Side-chain swaps in a minibinder against a DUF3783 domain-containing protein

Target, a DUF3783 domain-containing protein from a Deltaproteobacteria bacterium: MDTNPKILVWNLSDEEMRLFGLFLKDIDGPRLEQIRRDQGHLLVREILFTDKVSSDEFDSNEKVVLFYNVQAEMVQKVVAGIRESEDLPRPIFAVVTQHSIDWKFSHLVEELVKERDYFKAHKGAQPDDH

Starting binder, 74 residues: MEEEEFEIEVKAYEPENAGLVVFEVIYQIGGNPIYSIEMIFEIDEEEEEDFEEIAEEFAEFLKEELEEALEEKQ

This is the structural model for those sequences.
Amino acid sequence: MDTNPKILVWNLSDEEMRLFGLFLKDIDGPRLEQIRRDQGHLLVREILFTDKVSSDEFDSNEKVVLFYNVQAEMVQKVVAGIRESEDLPRPIFAVVTQHSIDWKFSHLVEELVKERDYFKAHKGAQPDDH
Amino acid sequence: MEEEEFEIEVKAYEPENAGLVVFEVIYQIGGNPIYSIEMIFEIDEEEEEDFEEIAEEFAEFLKEELEEALEEKQ
């Protein structure tokens, strides 16, 4: 299996991809690749390592950045850089694990949205002291 | 005897000086991890949160949603 680090993105514009790519070059970061609509129902493993396309197109308005085999320090630099950028959106960030690499990307997006929405709804939640 | 149970565990980790929290969600059957996801959230400097407690609450939420989904698919 190819272990070169890579960043997969969903739903960034051509300009956003260009800007993100320039930032990544500046910090000697991983290769950047956009997931296409005809790849959205593939396993993450298939998106990473094959030229397959799915029979059905996938669509989501969410913006997602996946880190594959990227060192934690580099992940932190990338997230910080995007957070400070006025020109890049704030996507859902996630790390591809030994398990999620075998999920369909479309299924992974559903789980990531659930987790993001929970965190937003409950961020700063405190134990009930009553 | 059936000893395999579906469990969801969530762990929280704060990398030093990053302004981030990482939640690792682990789905298990019989103590064996079968799925995991690592999500990264930005945190505010002025918020002091008990991320371990948030992780425990999230695990309970995910377990409840899964149980509801399984009941609907019967």

The target site comprised strand residues Phe67 and Ile92 to Val95, helical residues from Val75 to Arg83, at His99 and Ser100, and from Leu108 to Ala125, and nearby loops. All structures and binding changes described here were computed, and none was measured. The starting binder could not be placed reliably on the target.

The first candidate, Glu42Trp in binder strand 3, had a detrimental effect on predicted affinity. A large aromatic ring replaced an acid, but neither version had a dependable binding mode, so contacts could not explain the difference. The starting design was retained.

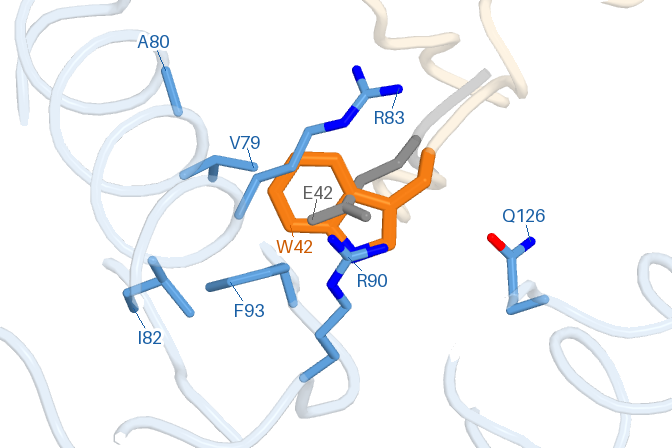
Glu42Trp, with the old side chain gray, the new one orange and target residues, including Val79, Arg83 and Arg90, blue. Throughout, dashed lines are the polar contacts of just the one model drawn; only those that persist from model to model count as bonds in the text.

With Glu57Asn in binder helix 1, predicted binding went up. The binder now took a defined position, although Asn57 only grazed target Tyr118. Removing a charge from a very acidic binder may have mattered more than that contact. This became the best design so far.

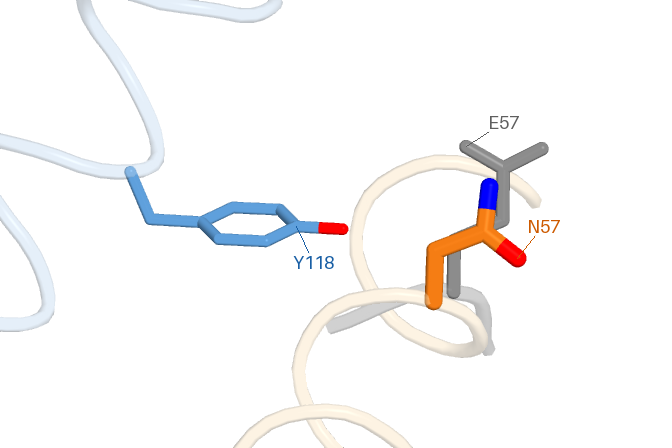
Glu57Asn beside target Tyr118.

A candidate combining Tyr27Glu in strand 2 with Ile37Val and Glu42Ala in strand 3 was expected to come out behind the best design so far. Binder position 27 lost its hydrogen bond to target Glu111, which binder Tyr35 took over. Ile37 had rested against target Ala94 and Leu108, whereas the smaller valine met Trp103 and Glu115. Ala42 still touched target Arg83 but offered no complementary charge. No single swap could be blamed, and none was kept.

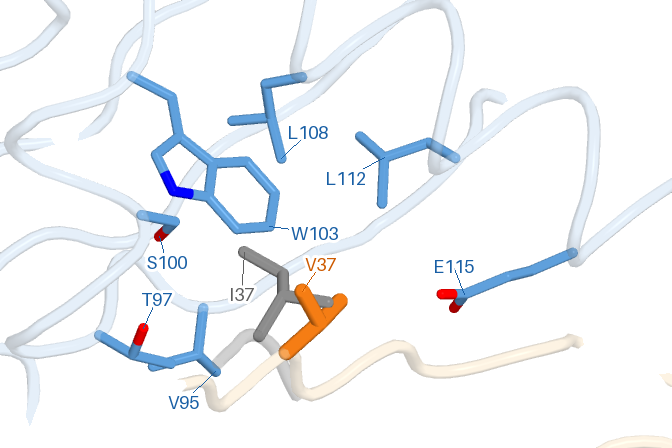
Ile37Val among target Trp103, Leu108, Leu112 and Glu115.

Modelled engagement of the target waned sharply with Phe61Trp in helix 1. The phenylalanine had lain against target Tyr118, but with tryptophan the binder no longer had a reliable placement. The larger ring was perhaps hard to accommodate against the target helix, and Phe61 stayed.

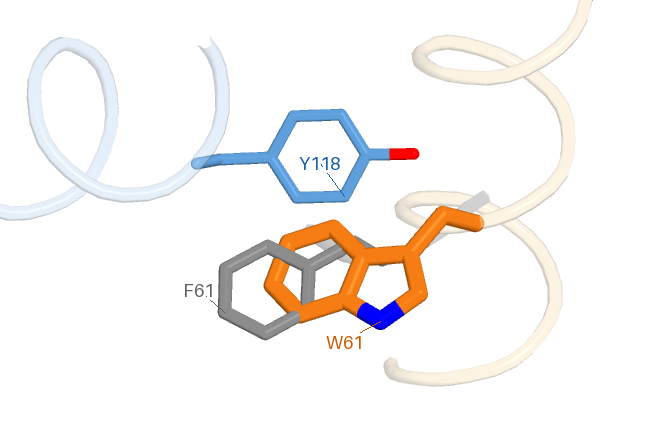
Phe61Trp beside target Tyr118.

In a word, the prediction for Ile37Leu in strand 3 with Glu47Asp in a loop was better. Leu37 exchanged target Ala94 and Leu108 for Trp103, Glu111 and Leu112, a patch that its different branching may have suited. Asp47 formed a salt bridge with target Lys123, where the glutamate had lacked a steady partner. Binder Tyr35 replaced Tyr27 in bonding to target Glu111, and the backbone of binder Gly19 bonded to target Arg83. Both swaps were carried forward.

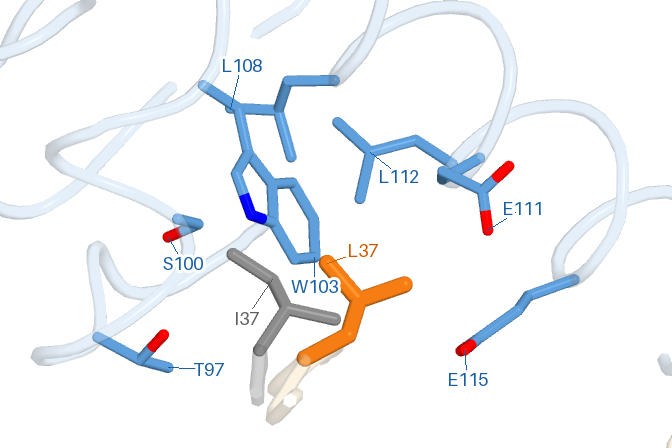
Ile37Leu among target Trp103, Leu108, Glu111 and Leu112.

Introduced into the best design so far, Phe23Leu in strand 2 and Ile34Val in strand 3 impaired predicted binding. Position 23 gave up an aromatic contact with target Phe119 and set a nonpolar side chain against target Glu115, plausibly a poorer match. Position 34 only brushed target His99 in either form, while binder Ile40 lost contact with target Phe67. The pair was dropped.

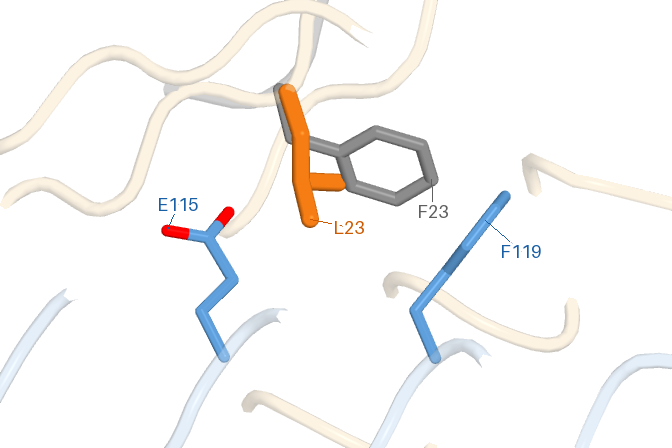
Phe23Leu with target Glu115 and Phe119.

The computed effect of Pro15Glu in a loop with Phe61Ile in helix 1 was strongly detrimental. Glu15 kept the contact with target Gln76 and added a hydrogen bond to it, but Ile61 met target His122 instead of Tyr118. Binder Val21 and Phe51 left target Phe119 as binder Phe58 reached it. Losing the ring at 61 or the rigid proline may have shifted the binder, and neither swap was kept.

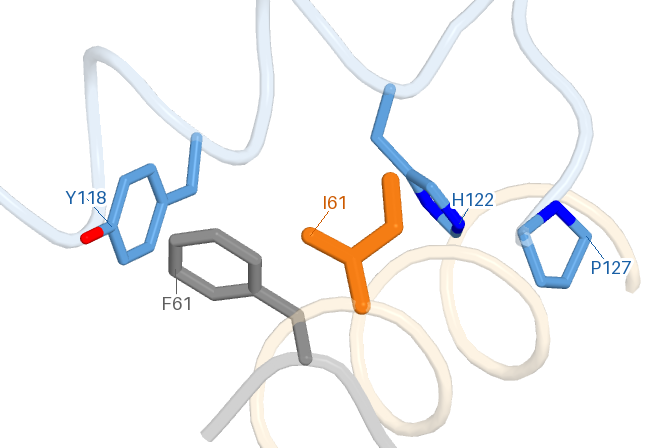
Phe61Ile near target Tyr118 and His122.

When Ile34Lys and Glu42Val were made in strand 3, predicted binding went down steeply. Ile34 had made little contact with target His99, but Glu42 had lain against target Val79, Arg83 and Arg90, forming a salt bridge with the last. Valine could not supply that charge, which may explain why no dependable complex emerged, although the added lysine could also have contributed. Both were discarded.

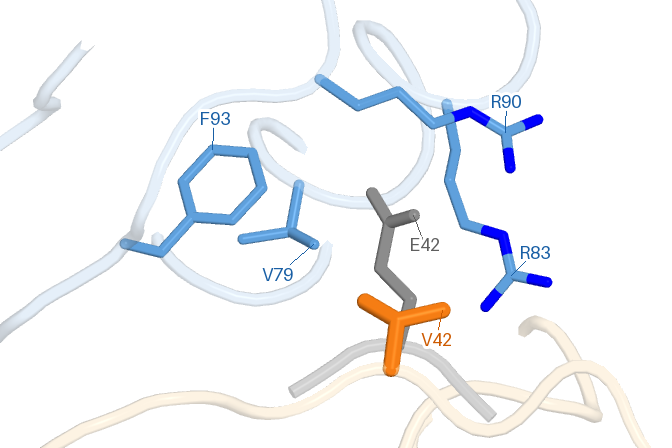
Glu42Val with target Val79, Arg83, Arg90 and Phe93.

The candidate carrying Ala18Leu in a loop with Ile34Val and Glu38Ile in strand 3 was predicted to fall far behind the best design so far. Position 18 traded contact with target Gln76 for a backbone hydrogen bond to Arg83, and the Val34 backbone bonded to target His99. Ile38 preserved the backbone pairing with target Val95 and also reached Thr97. Binder Leu20, Tyr35 and Met39 lost packing against target Gln76, Glu111 and Arg116, respectively, which may have outweighed those gains. The candidate was set aside.

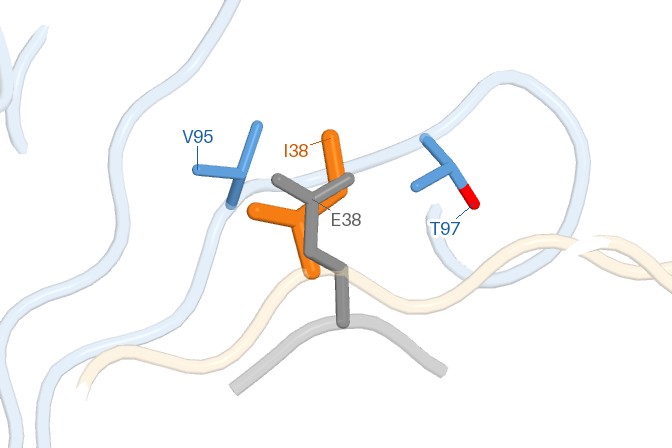
Glu38Ile beside target Val95 and Thr97.

With Ala18Phe in the loop, Tyr35Phe in strand 3 and Phe51His in helix 1, modelled engagement weakened greatly. Phe18 still touched target Gln76. Lacking the hydroxyl, Phe35 could not hydrogen-bond to target Glu111 and lay against His99, Ser100 and Trp103, although binder Tyr27 picked up the bond. His51 lost the contact that phenylalanine had made with target Phe119. Either loss could have mattered, and the swaps were not kept.

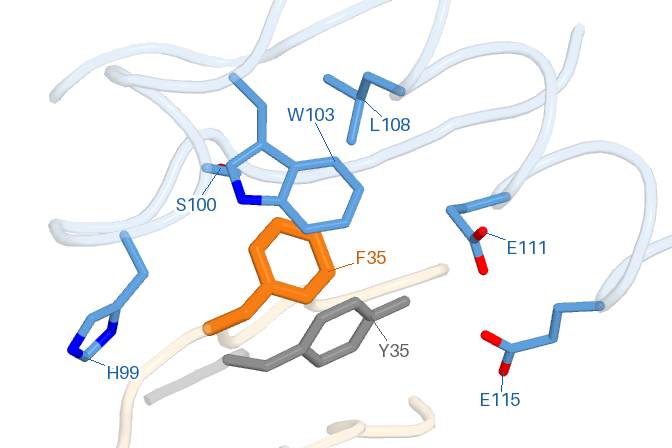
Tyr35Phe among target His99, Ser100, Trp103 and Glu111.

The computed verdict on Tyr35Asn with the loop swaps Ala18Asp and Glu49Asn was much worse. The short Asn35 hydrogen-bonded to target Trp103 but no longer reached Glu111. Asp18 left target Gln76 for a backbone bond to Arg83, and Asn49 lost the glutamate's contacts with target Lys123 and the Gly124 backbone. As in the previous candidate, binder Leu37 parted from target Trp103, suggesting that Tyr35 helped organize this patch. The best design so far was unchanged.

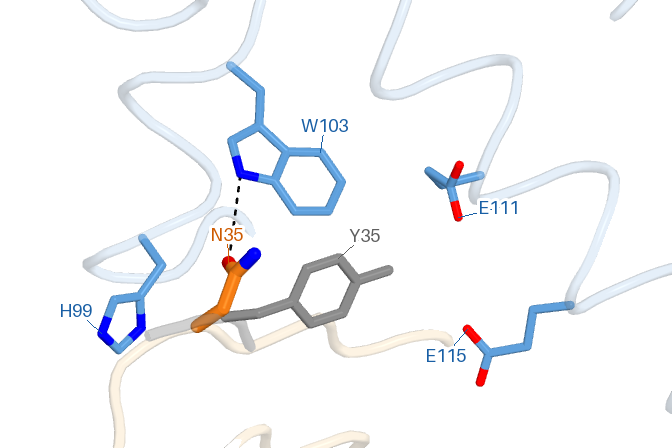
Tyr35Asn with target His99, Trp103 and Glu111.

Placed in the best design so far, Ala18Leu with the strand 3 swaps Glu38Val and Met39Lys severely impaired predicted binding. Ala18 had touched target Gln76, Glu38 had paired with target Val95, and Met39 had nestled among target Ile92, Leu112, Glu115 and Arg116. Afterwards the binder could not be positioned with confidence. A lysine charge in that partly nonpolar site, close to an arginine, was one plausible cause. All three were dropped.

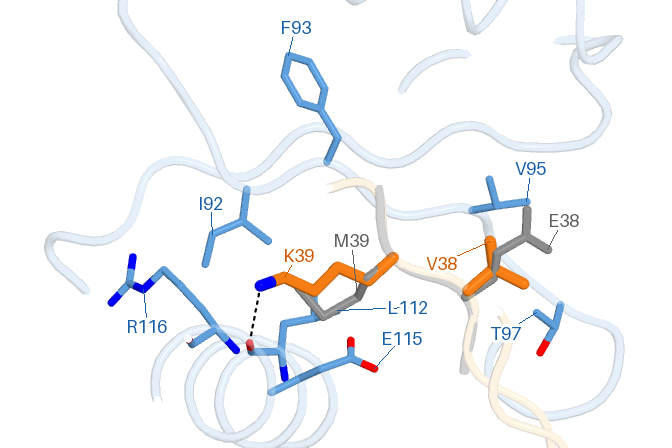
Met39Lys and Glu38Val with target Ile92, Val95, Leu112, Glu115 and Arg116.

Phe23Ser in strand 2, with Glu38Ile and Glu42Asp in strand 3, had a beneficial effect on predicted affinity. Ser23 exchanged the ring contact with target Phe119 for a hydrogen bond to Glu115. Ile38, whose branched side chain suits a strand, kept the pairing with target Val95 and added Thr97. Asp42 retained the salt bridge to target Arg90, and binder Asp44 joined it, although the bridge from binder Asp47 to target Lys123 was lost. The three swaps were carried forward, with their separate contributions unresolved.

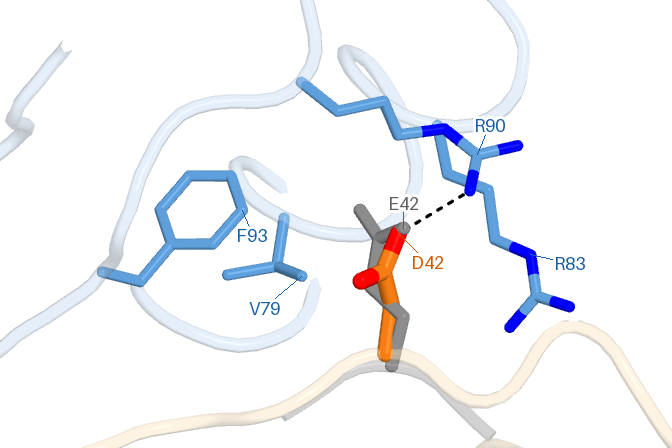
Glu42Asp with target Val79, Arg83, Arg90 and Phe93.

With Ser23Leu in strand 2 and Phe61Trp in helix 1, predicted binding went down. Leu23 could not reproduce the serine's hydrogen bond and only skimmed target Glu115, from which binder Phe58 and Leu62 also withdrew. Trp61 met the same target residues as phenylalanine, Tyr118, Ala121 and His122, so its bulk brought no new partner. Neither swap was retained.

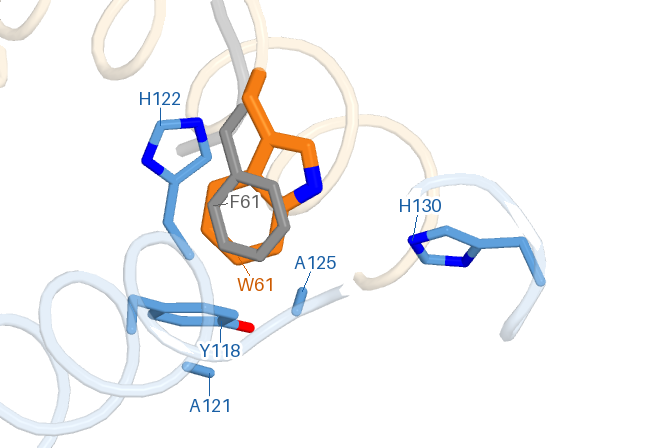
Phe61Trp against target Tyr118, Ala121 and His122.

Met39Gln in strand 3, with Phe61Trp and Leu62Arg in helix 1, was expected to trail the best design so far by a wide margin. Gln39 stayed beside target Leu112 and Glu115, now hydrogen-bonding to both, while Trp61 kept only target Tyr118. Arg62 replaced the leucine's packing against target Glu115 and Tyr118 with a salt bridge to Glu111, but lay close to the like charge of target Lys114. The new polar bonds apparently did not repay the lost packing, and the candidate was discarded.

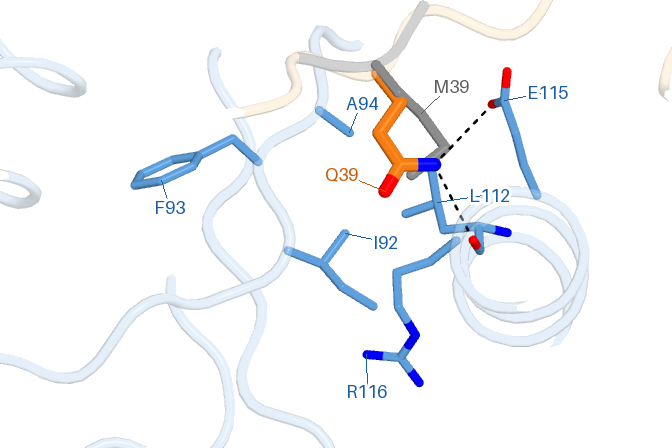
Met39Gln among target Ile92, Leu112, Glu115 and Arg116.

Modelled engagement by the Glu48Ile candidate fell markedly. This binder loop position had no lasting target contact before or after, so direct contacts did not explain the result. Elsewhere some packing was gained, but binder Gly19, Asp44 and Phe58 lost their links to target Arg83, Arg90 and Phe119, respectively. An indirect effect on loop shape or charge was possible, and Glu48 stayed.

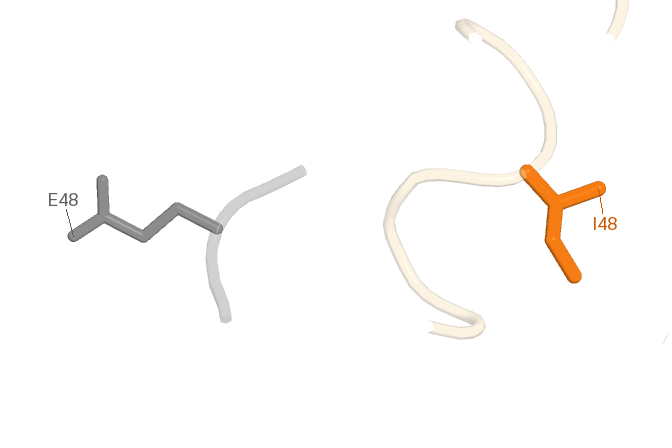
Glu48Ile, with the old binder laid onto the new pose and no target residue close enough to draw.

For Ala18Leu in the loop with Phe61Trp and Leu62Arg in helix 1, the prediction was, in a word, worse. Leu18 reached target Gln76 and Arg83, where alanine had lacked a steady contact. Trp61 shifted toward target Ala125 and Gln126, holding Tyr118 through a backbone hydrogen bond. Arg62 stayed against target Tyr118 and formed a salt bridge with Glu115, but binder Ser23 and Phe58 lost that glutamate, suggesting that the arginine displaced useful contacts. These swaps were not kept.

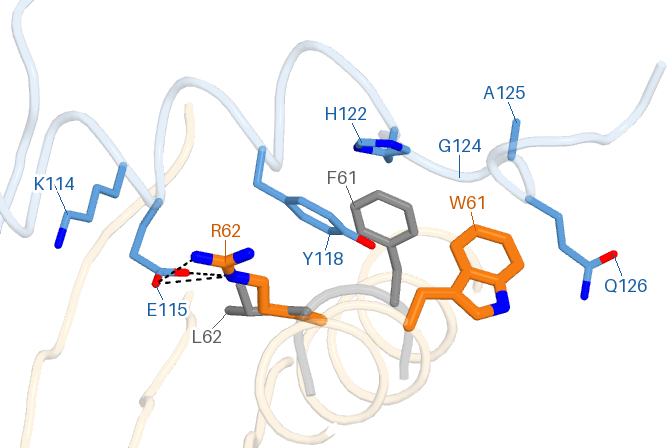
Phe61Trp and Leu62Arg with target Glu115, Tyr118, Ala125 and Gln126.

The best design overall carried Phe23Ser, Ile37Leu, Glu38Ile, Glu42Asp, Glu47Asp and Glu57Asn. It had a confidently modelled interface and was predicted to bind far better than the start.

Final binder: MEEEEFEIEVKAYEPENAGLVVSEVIYQIGGNPIYSLIMIFDIDEEDEEDFEEIAENFAEFLKEELEEALEEKQ

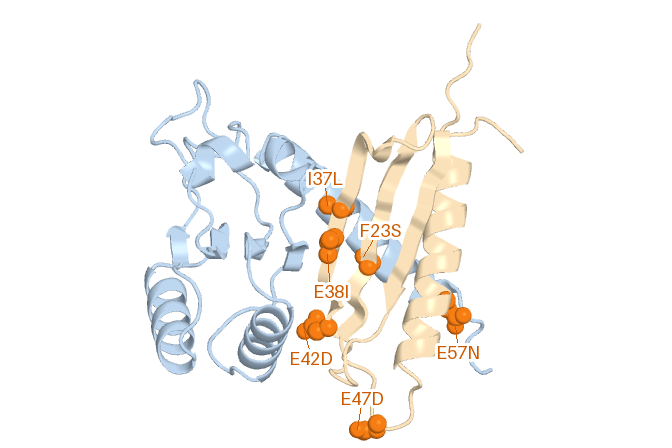
The final complex, with the target pale blue, the binder pale orange and side chains that differ from the start as orange spheres.

The predictions favored a binder whose strand 3 paired with the target strand, joining the backbones of binder Ile38 and Ile40 to target Val95 and Phe93. Along that strand they favored nonpolar side chains from 37 to 41, including leucine at 37 against target Trp103 and Leu112, and methionine at 39. Polar contacts secured both ends. At one, binder Tyr35 bonded to target Glu111 and binder Ser36 to target Thr97 and His99; at the other, acids at binder 42 and 44 paired with target Arg90. Alongside, a small hydrogen-bond donor at binder 23 suited target Glu115, while binder Phe58, Phe61 and Leu62 covered the target helix around Tyr118.

The clearest swaps to avoid, each unfavorable alone in the predictions, were tryptophan at binder 42 or 61 and isoleucine at 48. Replacing binder Ala18 or Tyr35, removing the acid at 42, or placing leucine at 23, lysine or glutamine at 39, or arginine at 62 also accompanied poorer predictions, though in combination with other swaps. New hydrogen bonds and salt bridges were often not enough to improve predicted binding when established packing was lost with them.